# Working through a nanobody interface on a nucleoside diphosphate kinase regulator

The surface this nanobody covers on its target, a nucleoside diphosphate kinase regulator from Oligoflexus, is a hydrophobic patch of strand, helix and loop, bordered by charged side chains. All structures and binding effects here are computed rather than measured, and could be mistaken.

Target sequence: MKTNNSIIISERDYNDLVNMLESLSTSDFRKASFLEEEMLRAEIVESGNMPPEVVAMNSNVRFVDMESGEVLGVQVTYPWDSNIDEGKVSVLAPLGSALLGLGVGQEIAWPLPNGRTKNLRVVRVEKETESAVAM

Starting nanobody: QVQLVESGGGLVQPGGSLRLSCAASGFTSLFDGLYWVRQAPGKGPEWLSHMDVDSGTTKYTDSVKGRFTISRDNAKNTLYLQMNSLKPDDTAVYYCVAYSEMLGGGDYWGQGTQVTVSS

Predicted structure:
């Protein structure tokens, strides 16, 4: 579960996410409720003012599992572009929702059974335009 | 990307043993559950065994309990299925399956390895 801080979302991403959420069946996804709540608390900025180190839609994100030291990389995408074999995680998946709006150095604290947590730290965020569309 | 590669299948006589291996790579620290699943020709998948990644707790379906043992080598990211007292009914393609809630609740399947139990 992500720490309860406000996230930063560009105006463009906010509008696109609202359109996506309106197209979903609410009976199918409890995770959509989590993203909706995060968006209600979001600080919305003009797209040109989006900080470069903050995860946005289609960002390529590198993060570290703090327990194992494993370095992981995903692109946060809309559901219709997701393909985990290509490293593209849906923003509706728990990982995607948790990464959206985080900046470099921030952590996700994901609860595990038995009361333990899995901690992931964002170490790099890149805009899609500098990366190949397919890796 | 998630890759699961099974090996160790083959032809064995009734009463024999085999040990299947599943080498995992990609996002392995995010897996919540690991499974062995088999599918015989013309039948649906049968979920044989489960390991909870966090606790190490294991479960088995009744048809294999006492004969099959799931285990894991964390250092090698390898899951095993030790199969003893094999019967012709155990003939199937055996798959390693990983589950991750964080990655969207999908099941990630290997290519499968054939096990044939026949005299």
């Amino acid at each position: 579960m992500k720490t309860n801080n406000s996230i930063i979302i560009s105006e463009r991403d906010y509008n696109d996410l609202v359109n996506m959420l309106e197209s979903l069946s609410t009976s199918d996804f409890r995770k959509a409720s989590f993203l909706e709540e995060e968006m209600l608390r979001a600080e919305i900025v003009e797209s040109g003012n989006m900080p470069p180190e903050v995860v946005a839609m289609n960002s390529n994100v590198r993060f570290v599992d703090m327990e194992s030291g494993e370095v992981l990389g995903v692109q946060v995408t809309y559901p219709w572009d997701s393909n985990i074999d290509e490293g593209k995680v849906s923003v509706l998946a728990p990982l995607g929702s948790a990464l959206l709006g985080l900046g470099v150095g921030q952590e996700i604290a994901w609860p595990l059974p038995n009361g333990r947590t899995k901690n992931l730290r964002v170490v790099r965020v890149e805009k899609e335009t500098e990366s190949a569309v397919a890796m | 990307q998630v890759q699961l590669v099974e090996s160790g299948g083959g032809l064995v006589q009734p009463g024999g043993s085999l040990r299947l291996s599943c080498a995992a790579s990609g996002f392995t620290s995010l897996f919540d559950g690991l499974y062995w699943v088999r599918q015989a020709p013309g039948k649906g998948p049968e979920w044989l065994s489960h390991m909870d990644v966090d606790s190490g707790t294991t479960k088995y379906t009744d048809s294999v309990k006492g004969r099959f043992t799931i285990s894991r080598d964390n250092a090698k990211n390898t899951l095993y299925l030790q199969m003893n007292s094999l019967k012709p009914d155990d003939t199937a393609v055996y798959y390693c399956v990983a589950y991750s809630e964080m990655l969207g609740g999908g099941d990630y399947w290997g290519q499968g390895t054939q096990v044939t139990v026949s005299s």

Numbering is sequential along each chain, with no antibody scheme. Edits are always to the binder, and each mutant is built on and compared with the current lead, initially the starting nanobody.

## Mutant 1

Problem. In CDR1, Phe27 rests on target Leu72, Gly73, Val74 and Ile84, while Ser29 hydrogen-bonds to target Asp65, Glu70 and Lys118. May I ask whether p.Phe27Lys + p.Ser29Tyr is bad news for predicted binding?

Solution. Yes, very bad news, and the lead stands. No reliable pose emerges. Lysine probably suits the greasy patch poorly, and tyrosine may be too large for serine's polar niche.

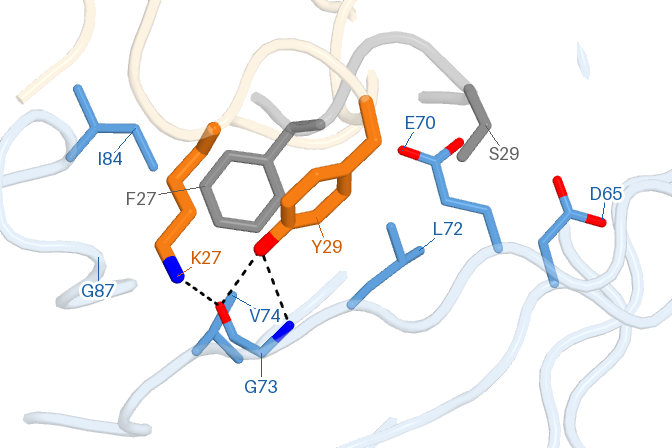
The edits p.Phe27Lys + p.Ser29Tyr near target Asp65, Glu70, Leu72 and Ile84, with old side chains gray, new ones orange and target residues blue. Dashes in these pictures mark polar contacts in a single prediction; only those that persist from model to model count as bonds in the text.

## Mutant 2

Problem. CDR1's Leu30 lies against target Leu72, and CDR2's Ser55 grazes target Asn114. Is p.Leu30Pro + p.Ser55Thr expected to increase affinity?

Solution. No; a large decrease is expected, and the mutant is dropped. Its placement is uncertain. Proline lacks leucine's reach and constrains the backbone, so it may distort CDR1.

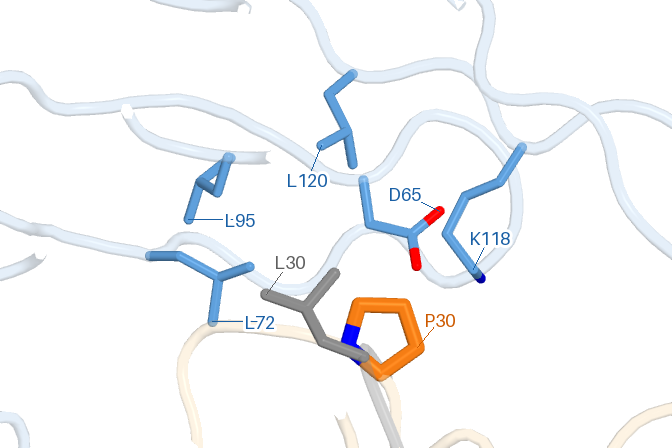
The edit p.Leu30Pro, laid onto the earlier pose, near target Leu72, Leu95 and Leu120.

## Mutant 3

Problem. Ser55 grazes target Asn114, and CDR3's Asp107 has no lasting target contact. True or false: p.Ser55Thr + p.Asp107Thr is predicted to cost binding.

Solution. False; it gains predicted binding and becomes the current lead. Thr55 brushes target Arg116, while Thr107 stays clear. Binder Asp54, Glu101 and Met102 gain packing on target Arg116, Pro113 and Pro94, respectively, suggesting the loops settle better, through either edit or both. Thr55 is evidently tolerable, which points to proline as the trouble in mutant 2.

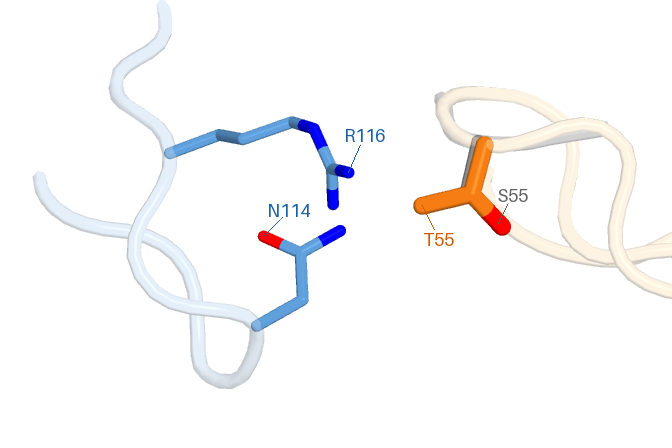
The edit p.Ser55Thr near target Asn114 and Arg116.

## Mutant 4

Problem. In CDR3, Glu101 packs against target Leu112 and Pro113, while Gly106 makes no steady contact. Is p.Glu101Asp + p.Gly106Tyr likely to make the modelled binder stickier?

Solution. No, likely less sticky, so the lead stays. Asp101 keeps Pro113 but loses Leu112, plausibly because it is one carbon shorter. Tyr106 finds no lasting partner to compensate.

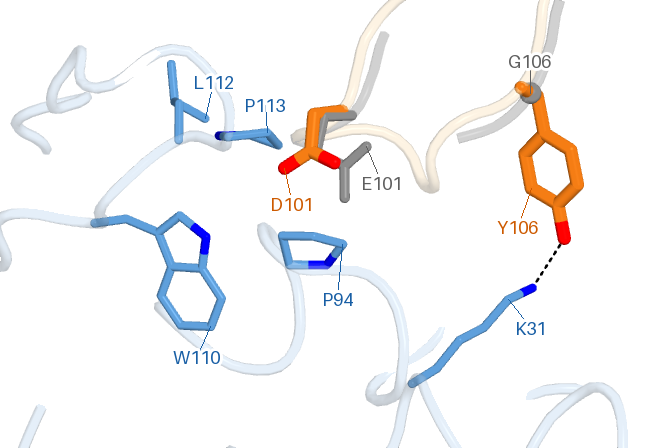
The edits p.Glu101Asp + p.Gly106Tyr near target Trp110, Leu112 and Pro113.

## Mutant 5

Problem. Leu30 now contacts target Leu72 and Lys118, and CDR2's Asp52 skims target Asn114. Pick the word for the predicted binding of p.Leu30Lys + p.Asp52Tyr: stronger or weaker?

Solution. Much weaker, with no dependable pose, and neither edit is kept. Lysine may bring an unwelcome charge beside the target's leucine and lysine, while tyrosine could crowd CDR2.

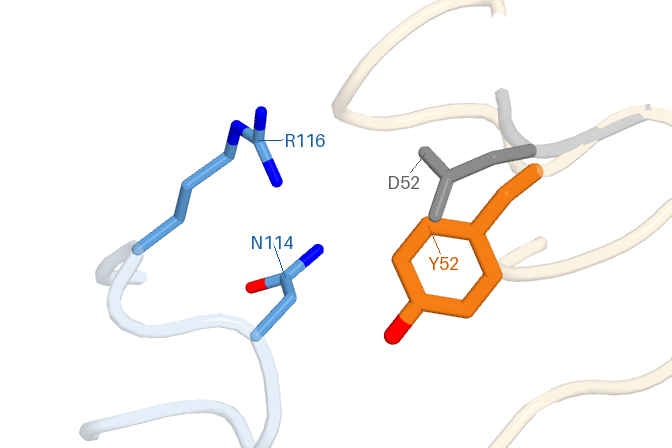
The edit p.Asp52Tyr, laid onto the earlier pose, near target Asn114 and Arg116.

## Mutant 6

Problem. Asp52 skims target Asn114, and CDR3's Gly104 just reaches target Ala93 and Pro94. Might I ask whether p.Asp52Thr + p.Gly104Phe bodes ill for predicted binding?

Solution. Yes, very ill; the lead is unchanged. The complex has no convincing arrangement. A glycine this near the target may leave no room for a ring, though Thr52 could also contribute.

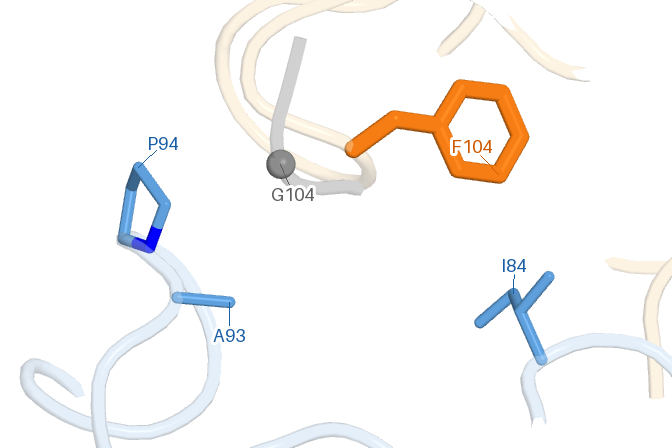
The edit p.Gly104Phe near target Ile84, Ala93 and Pro94.

## Mutant 7

Problem. CDR3's Leu103 leans on target Ile84, and Gly104 skirts target Ala93 and Pro94. Is p.Leu103Phe + p.Gly104Lys expected to raise affinity?

Solution. No; a steep fall is expected, and the pair is discarded. The pose is unresolved. Both edits add bulk, and losing glycine may also prevent a turn that CDR3 needs.

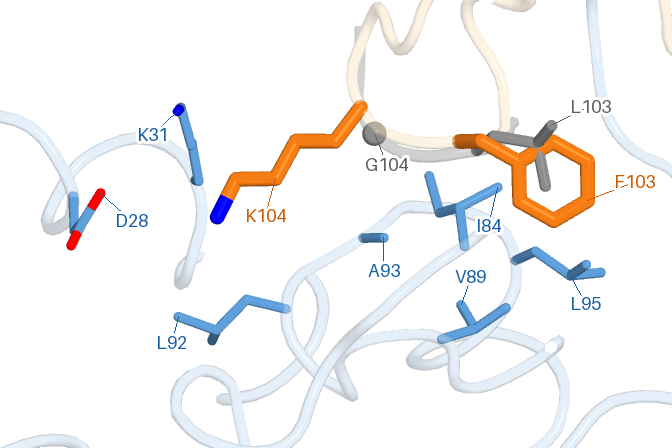
The edits p.Leu103Phe + p.Gly104Lys near target Ile84, Val89, Ala93 and Leu95.

## Mutant 8

Problem. Phe27 covers target Leu72, Val74 and Ile84, while Gly104 lightly touches target Ala93 and Pro94. True or false: p.Phe27Ala + p.Gly104Asp would lose binding in the model.

Solution. True, much predicted binding is lost, and the lead holds. No trustworthy pose remains. Alanine gives up the ring's packing, and aspartate may fit badly against these nonpolar residues.

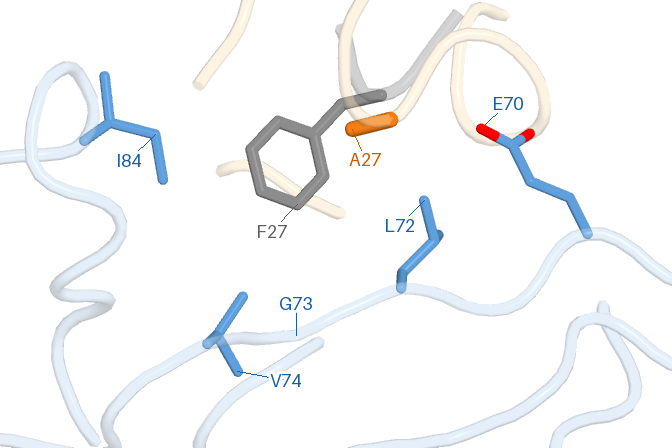
The edit p.Phe27Ala near target Leu72, Val74 and Ile84.

## Mutant 9

Problem. Asp52 sits at the fringe of target Asn114, and Leu103 meets target Ile84. Is p.Asp52Tyr + p.Leu103Ala predicted to make the binder stickier?

Solution. No, likely far less sticky, so it is set aside. Its position is unclear. Alanine probably falls short of Ile84, but Tyr52, shared with mutant 5, is also suspect.

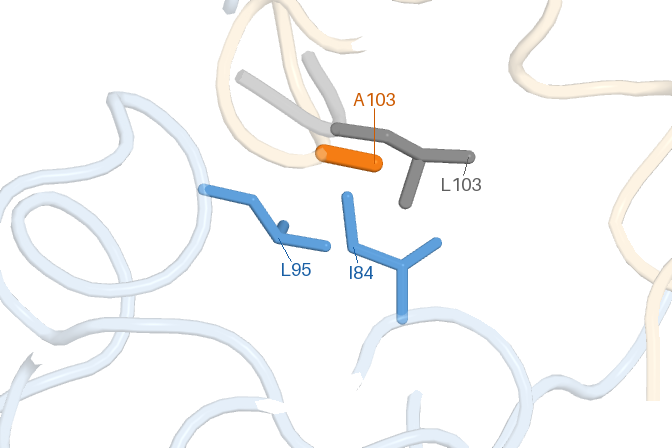
The edit p.Leu103Ala near target Ile84 and Leu95.

## Mutant 10

Problem. Thr55 brushes target Arg116, and Thr107 has no stable contact. Choose the word for the computed binding of p.Thr55Ser + p.Thr107Leu: stronger or weaker?

Solution. Weaker; both threonines stay. Ser55 grazes target Asn114 and Arg116, and Leu107 makes no steady contact. Binder Ser29 gains packing on target Asp65, but binder Asp54 loses its hydrogen bond to target Asn114, and binder Glu101 and Met102 leave target Pro113 and Leu112. The threonines may therefore help indirectly, by shaping the loops.

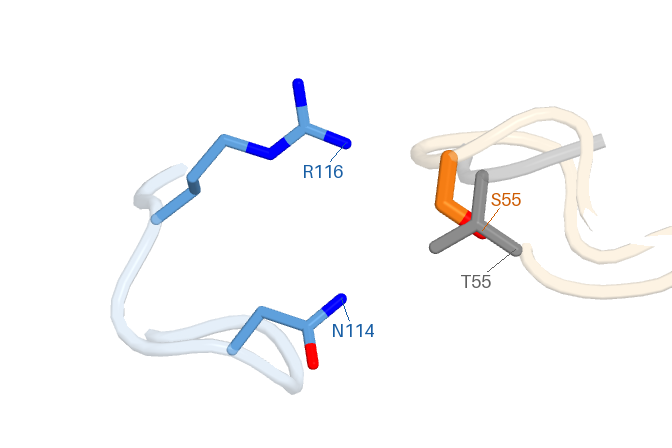
The edit p.Thr55Ser near target Asn114 and Arg116.

## Mutant 11

Problem. Asp52 skims target Asn114, and Gly106 lacks a steady partner. If you don't mind my asking, is p.Asp52Ser + p.Gly106Tyr bad news for predicted binding?

Solution. No, it's good news, and this becomes the current lead. Ser52 makes no lasting contact. Tyr106 packs on target Ile84 and hydrogen-bonds to target Asp85, a pairing that suits a ring tipped with a hydroxyl.

CDR1 also rearranges: Phe27 gives up its packing, Thr28 meets target Leu72, and Leu30 gains target Phe63 and Leu95. Tyr106 finds no partner in mutant 4, so its value seems to depend on the accompanying edit.

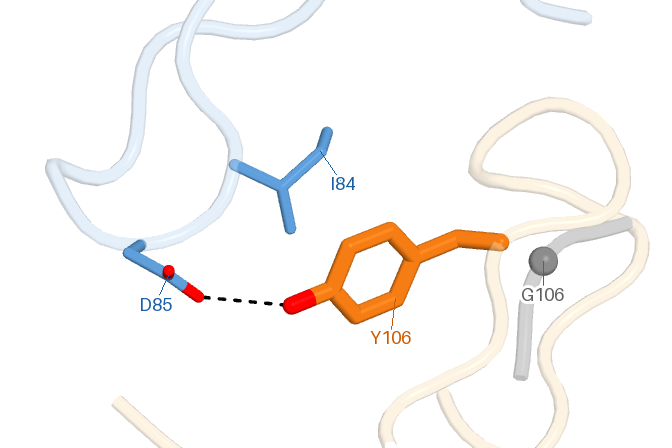
The edit p.Gly106Tyr near target Ile84 and Asp85.

## Mutant 12

Problem. Thr55 now has no steady contact, while Leu103 nestles against target Ile84 and Val89. Should p.Thr55Pro + p.Leu103Lys increase predicted affinity?

Solution. No; a sharp decrease is expected, leaving the lead in place. No credible pose is found. Burying a charge against isoleucine and valine is probably costly, and proline may bend CDR2.

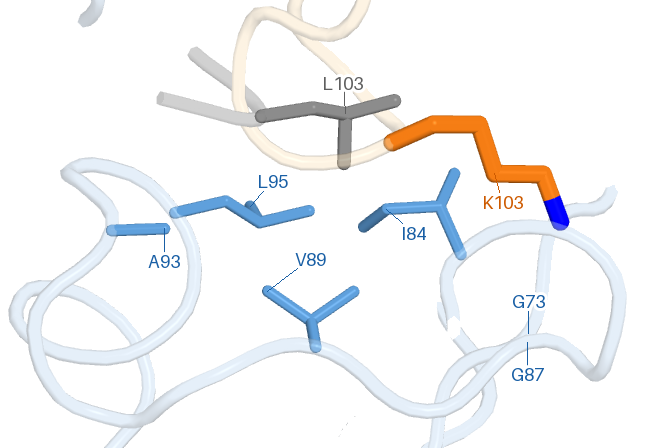
The edit p.Leu103Lys, laid onto the earlier pose, near target Ile84, Val89 and Leu95.

## Mutant 13

Problem. Leu30 fits among target Phe63, Leu72 and Leu95, and CDR2's Asp54 forms a salt bridge with target Lys118. True or false: p.Leu30Tyr + p.Asp54Glu would forfeit predicted binding.

Solution. True, a great deal, and it is not kept. The binder cannot be placed with confidence. Tyrosine may overfill the hydrophobic site, while glutamate keeps the charge but could misplace it.

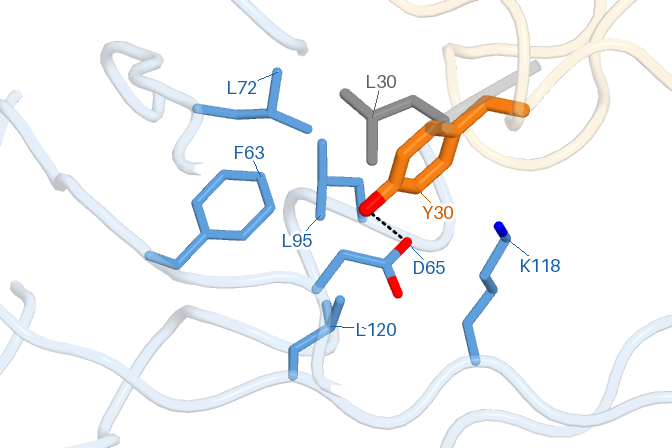
The edit p.Leu30Tyr near target Phe63, Leu72 and Leu95.

## Mutant 14

Problem. Neither Phe27 nor CDR3's Tyr99 is in steady contact with the target. Is p.Phe27Leu + p.Tyr99Gly likely to make the modelled binder stickier?

Solution. Yes, likely stickier, and it becomes the current lead. Neither Leu27 nor Gly99 holds onto the target, so contacts do not explain the gain. Shedding bulk might let the loops sit more comfortably.

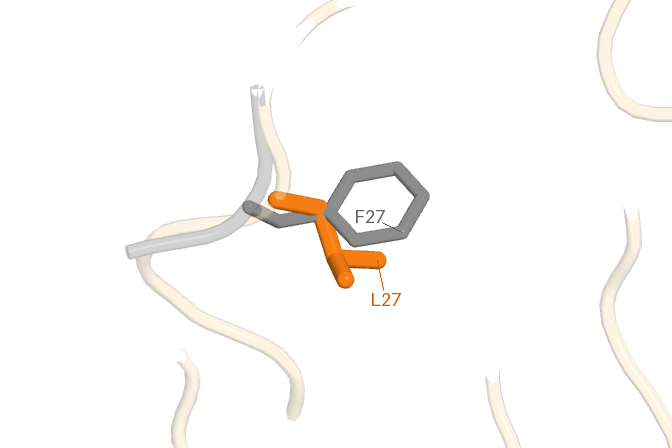
The edit p.Phe27Leu, with no target residue close enough to be drawn.

## Mutant 15

Problem. CDR3's Met102 packs on target Leu95, Trp110 and Leu120, and shares a backbone hydrogen bond with Leu95. Tyr106 engages target Ile84 and Asp85. Pick the word for the predicted binding of p.Met102Phe + p.Tyr106Gly: stronger or weaker?

Solution. Far weaker, so the lead remains. Phe102 keeps methionine's contacts and adds target Pro94, but Gly106 merely brushes Ile84 and loses Asp85. The pose shifts, with binder Tyr108 moving onto Ile84 and binder Leu103 leaving target Val89. Losing tyrosine's grip could be responsible, as could a rigid ring replacing flexible methionine.

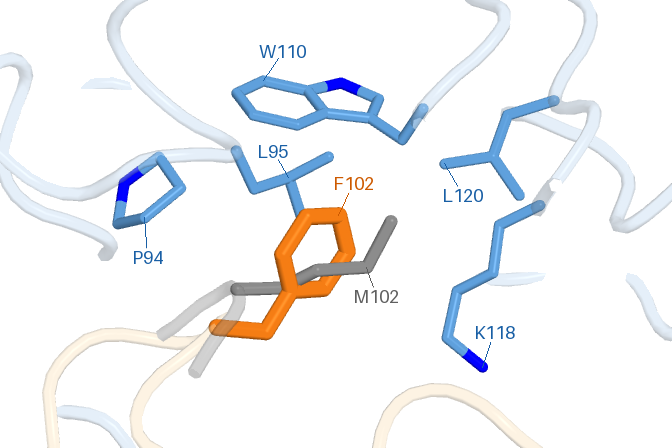
The edit p.Met102Phe near target Pro94, Leu95, Trp110 and Leu120.

## Mutant 16

Problem. Leu30 contacts target Phe63, Leu72 and Leu95, and Thr55 now rests on target Asn114. May I ask whether p.Leu30Ile + p.Thr55Tyr is bad news for computed binding?

Solution. Yes, very bad news; neither edit is carried forward. Tyr55 still rests on Asn114. Ile30 keeps Phe63 and Leu72 but misses Leu95, and binder Ser29 loses its backbone hydrogen bond to target Lys118. Isoleucine's branch beside the backbone may shorten its reach and nudge CDR1, although Tyr55 cannot be cleared.

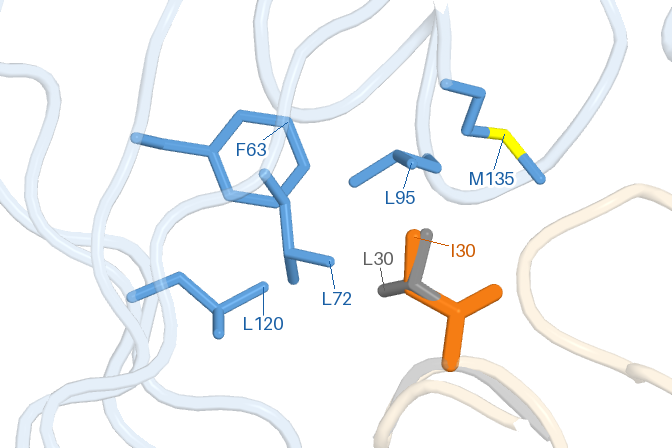
The edit p.Leu30Ile near target Phe63, Leu72 and Leu95.

## Mutant 17

Problem. Ser29 hydrogen-bonds to target Asp65 and Glu70 and, through backbone, to Glu70 and Lys118. Tyr106 engages target Ile84 and Asp85. Is p.Ser29Lys + p.Tyr106Val expected to increase affinity?

Solution. No; a large decrease is expected, and the lead stays. Lys29 keeps the backbone bonds but only packs against the acids, despite its opposite charge. Val106 scarcely reaches Ile84. Binder Tyr108 picks up Asp85, and binder Asp54 forms a salt bridge with Lys118, but these apparently cannot make up for the lost hydroxyls and ring.

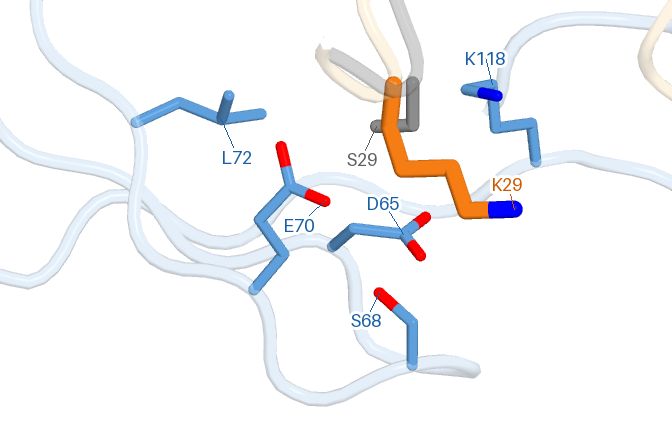
The edit p.Ser29Lys near target Asp65, Glu70 and Lys118.

## The resulting design

Mutant 14 is the best overall, with a confidently modelled interface and far better predicted binding than the start. It carries p.Phe27Leu + p.Asp52Ser + p.Ser55Thr + p.Tyr99Gly + p.Gly106Tyr + p.Asp107Thr.

Final nanobody: QVQLVESGGGLVQPGGSLRLSCAASGLTSLFDGLYWVRQAPGKGPEWLSHMSVDTGTTKYTDSVKGRFTISRDNAKNTLYLQMNSLKPDDTAVYYCVAGSEMLGGYTYWGQGTQVTVSS

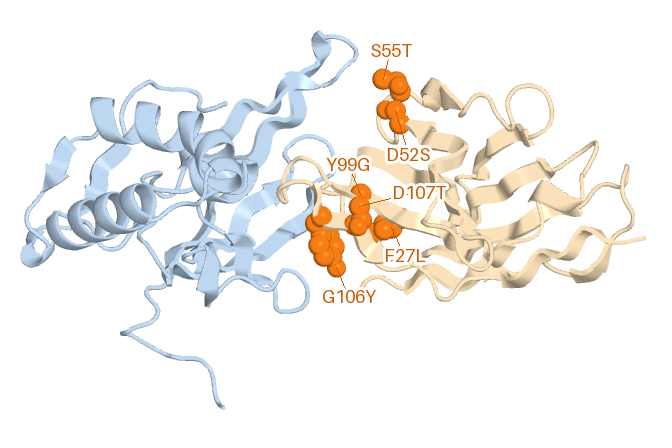
The whole final complex, with the target pale blue, the binder pale orange and side chains that differ from the start as orange spheres.

## What this target wants

Because the edits come in pairs, preferences at single positions are inferences. The predictions favor a core of nonaromatic hydrophobic side chains: binder Leu30 against target Phe63, Leu72 and Leu95; binder Met102 against target Leu95, Trp110 and Leu120, with its backbone bond to Leu95; and binder Leu103 against target Ile84 and Val89.

Around that core, they favor a small hydroxyl at binder position 29 for target Asp65 and Glu70, and tyrosine at binder position 106 for target Ile84 and Asp85. Binder Thr28, Asp54 and Thr55 complete the rim on target Leu72, Leu112 and Asn114, respectively.

The predictions argue against charge, rings or altered shape at binder positions 30 and 103, any replacement of Gly104 tried here, and bulky residues at 29, 52 and 55.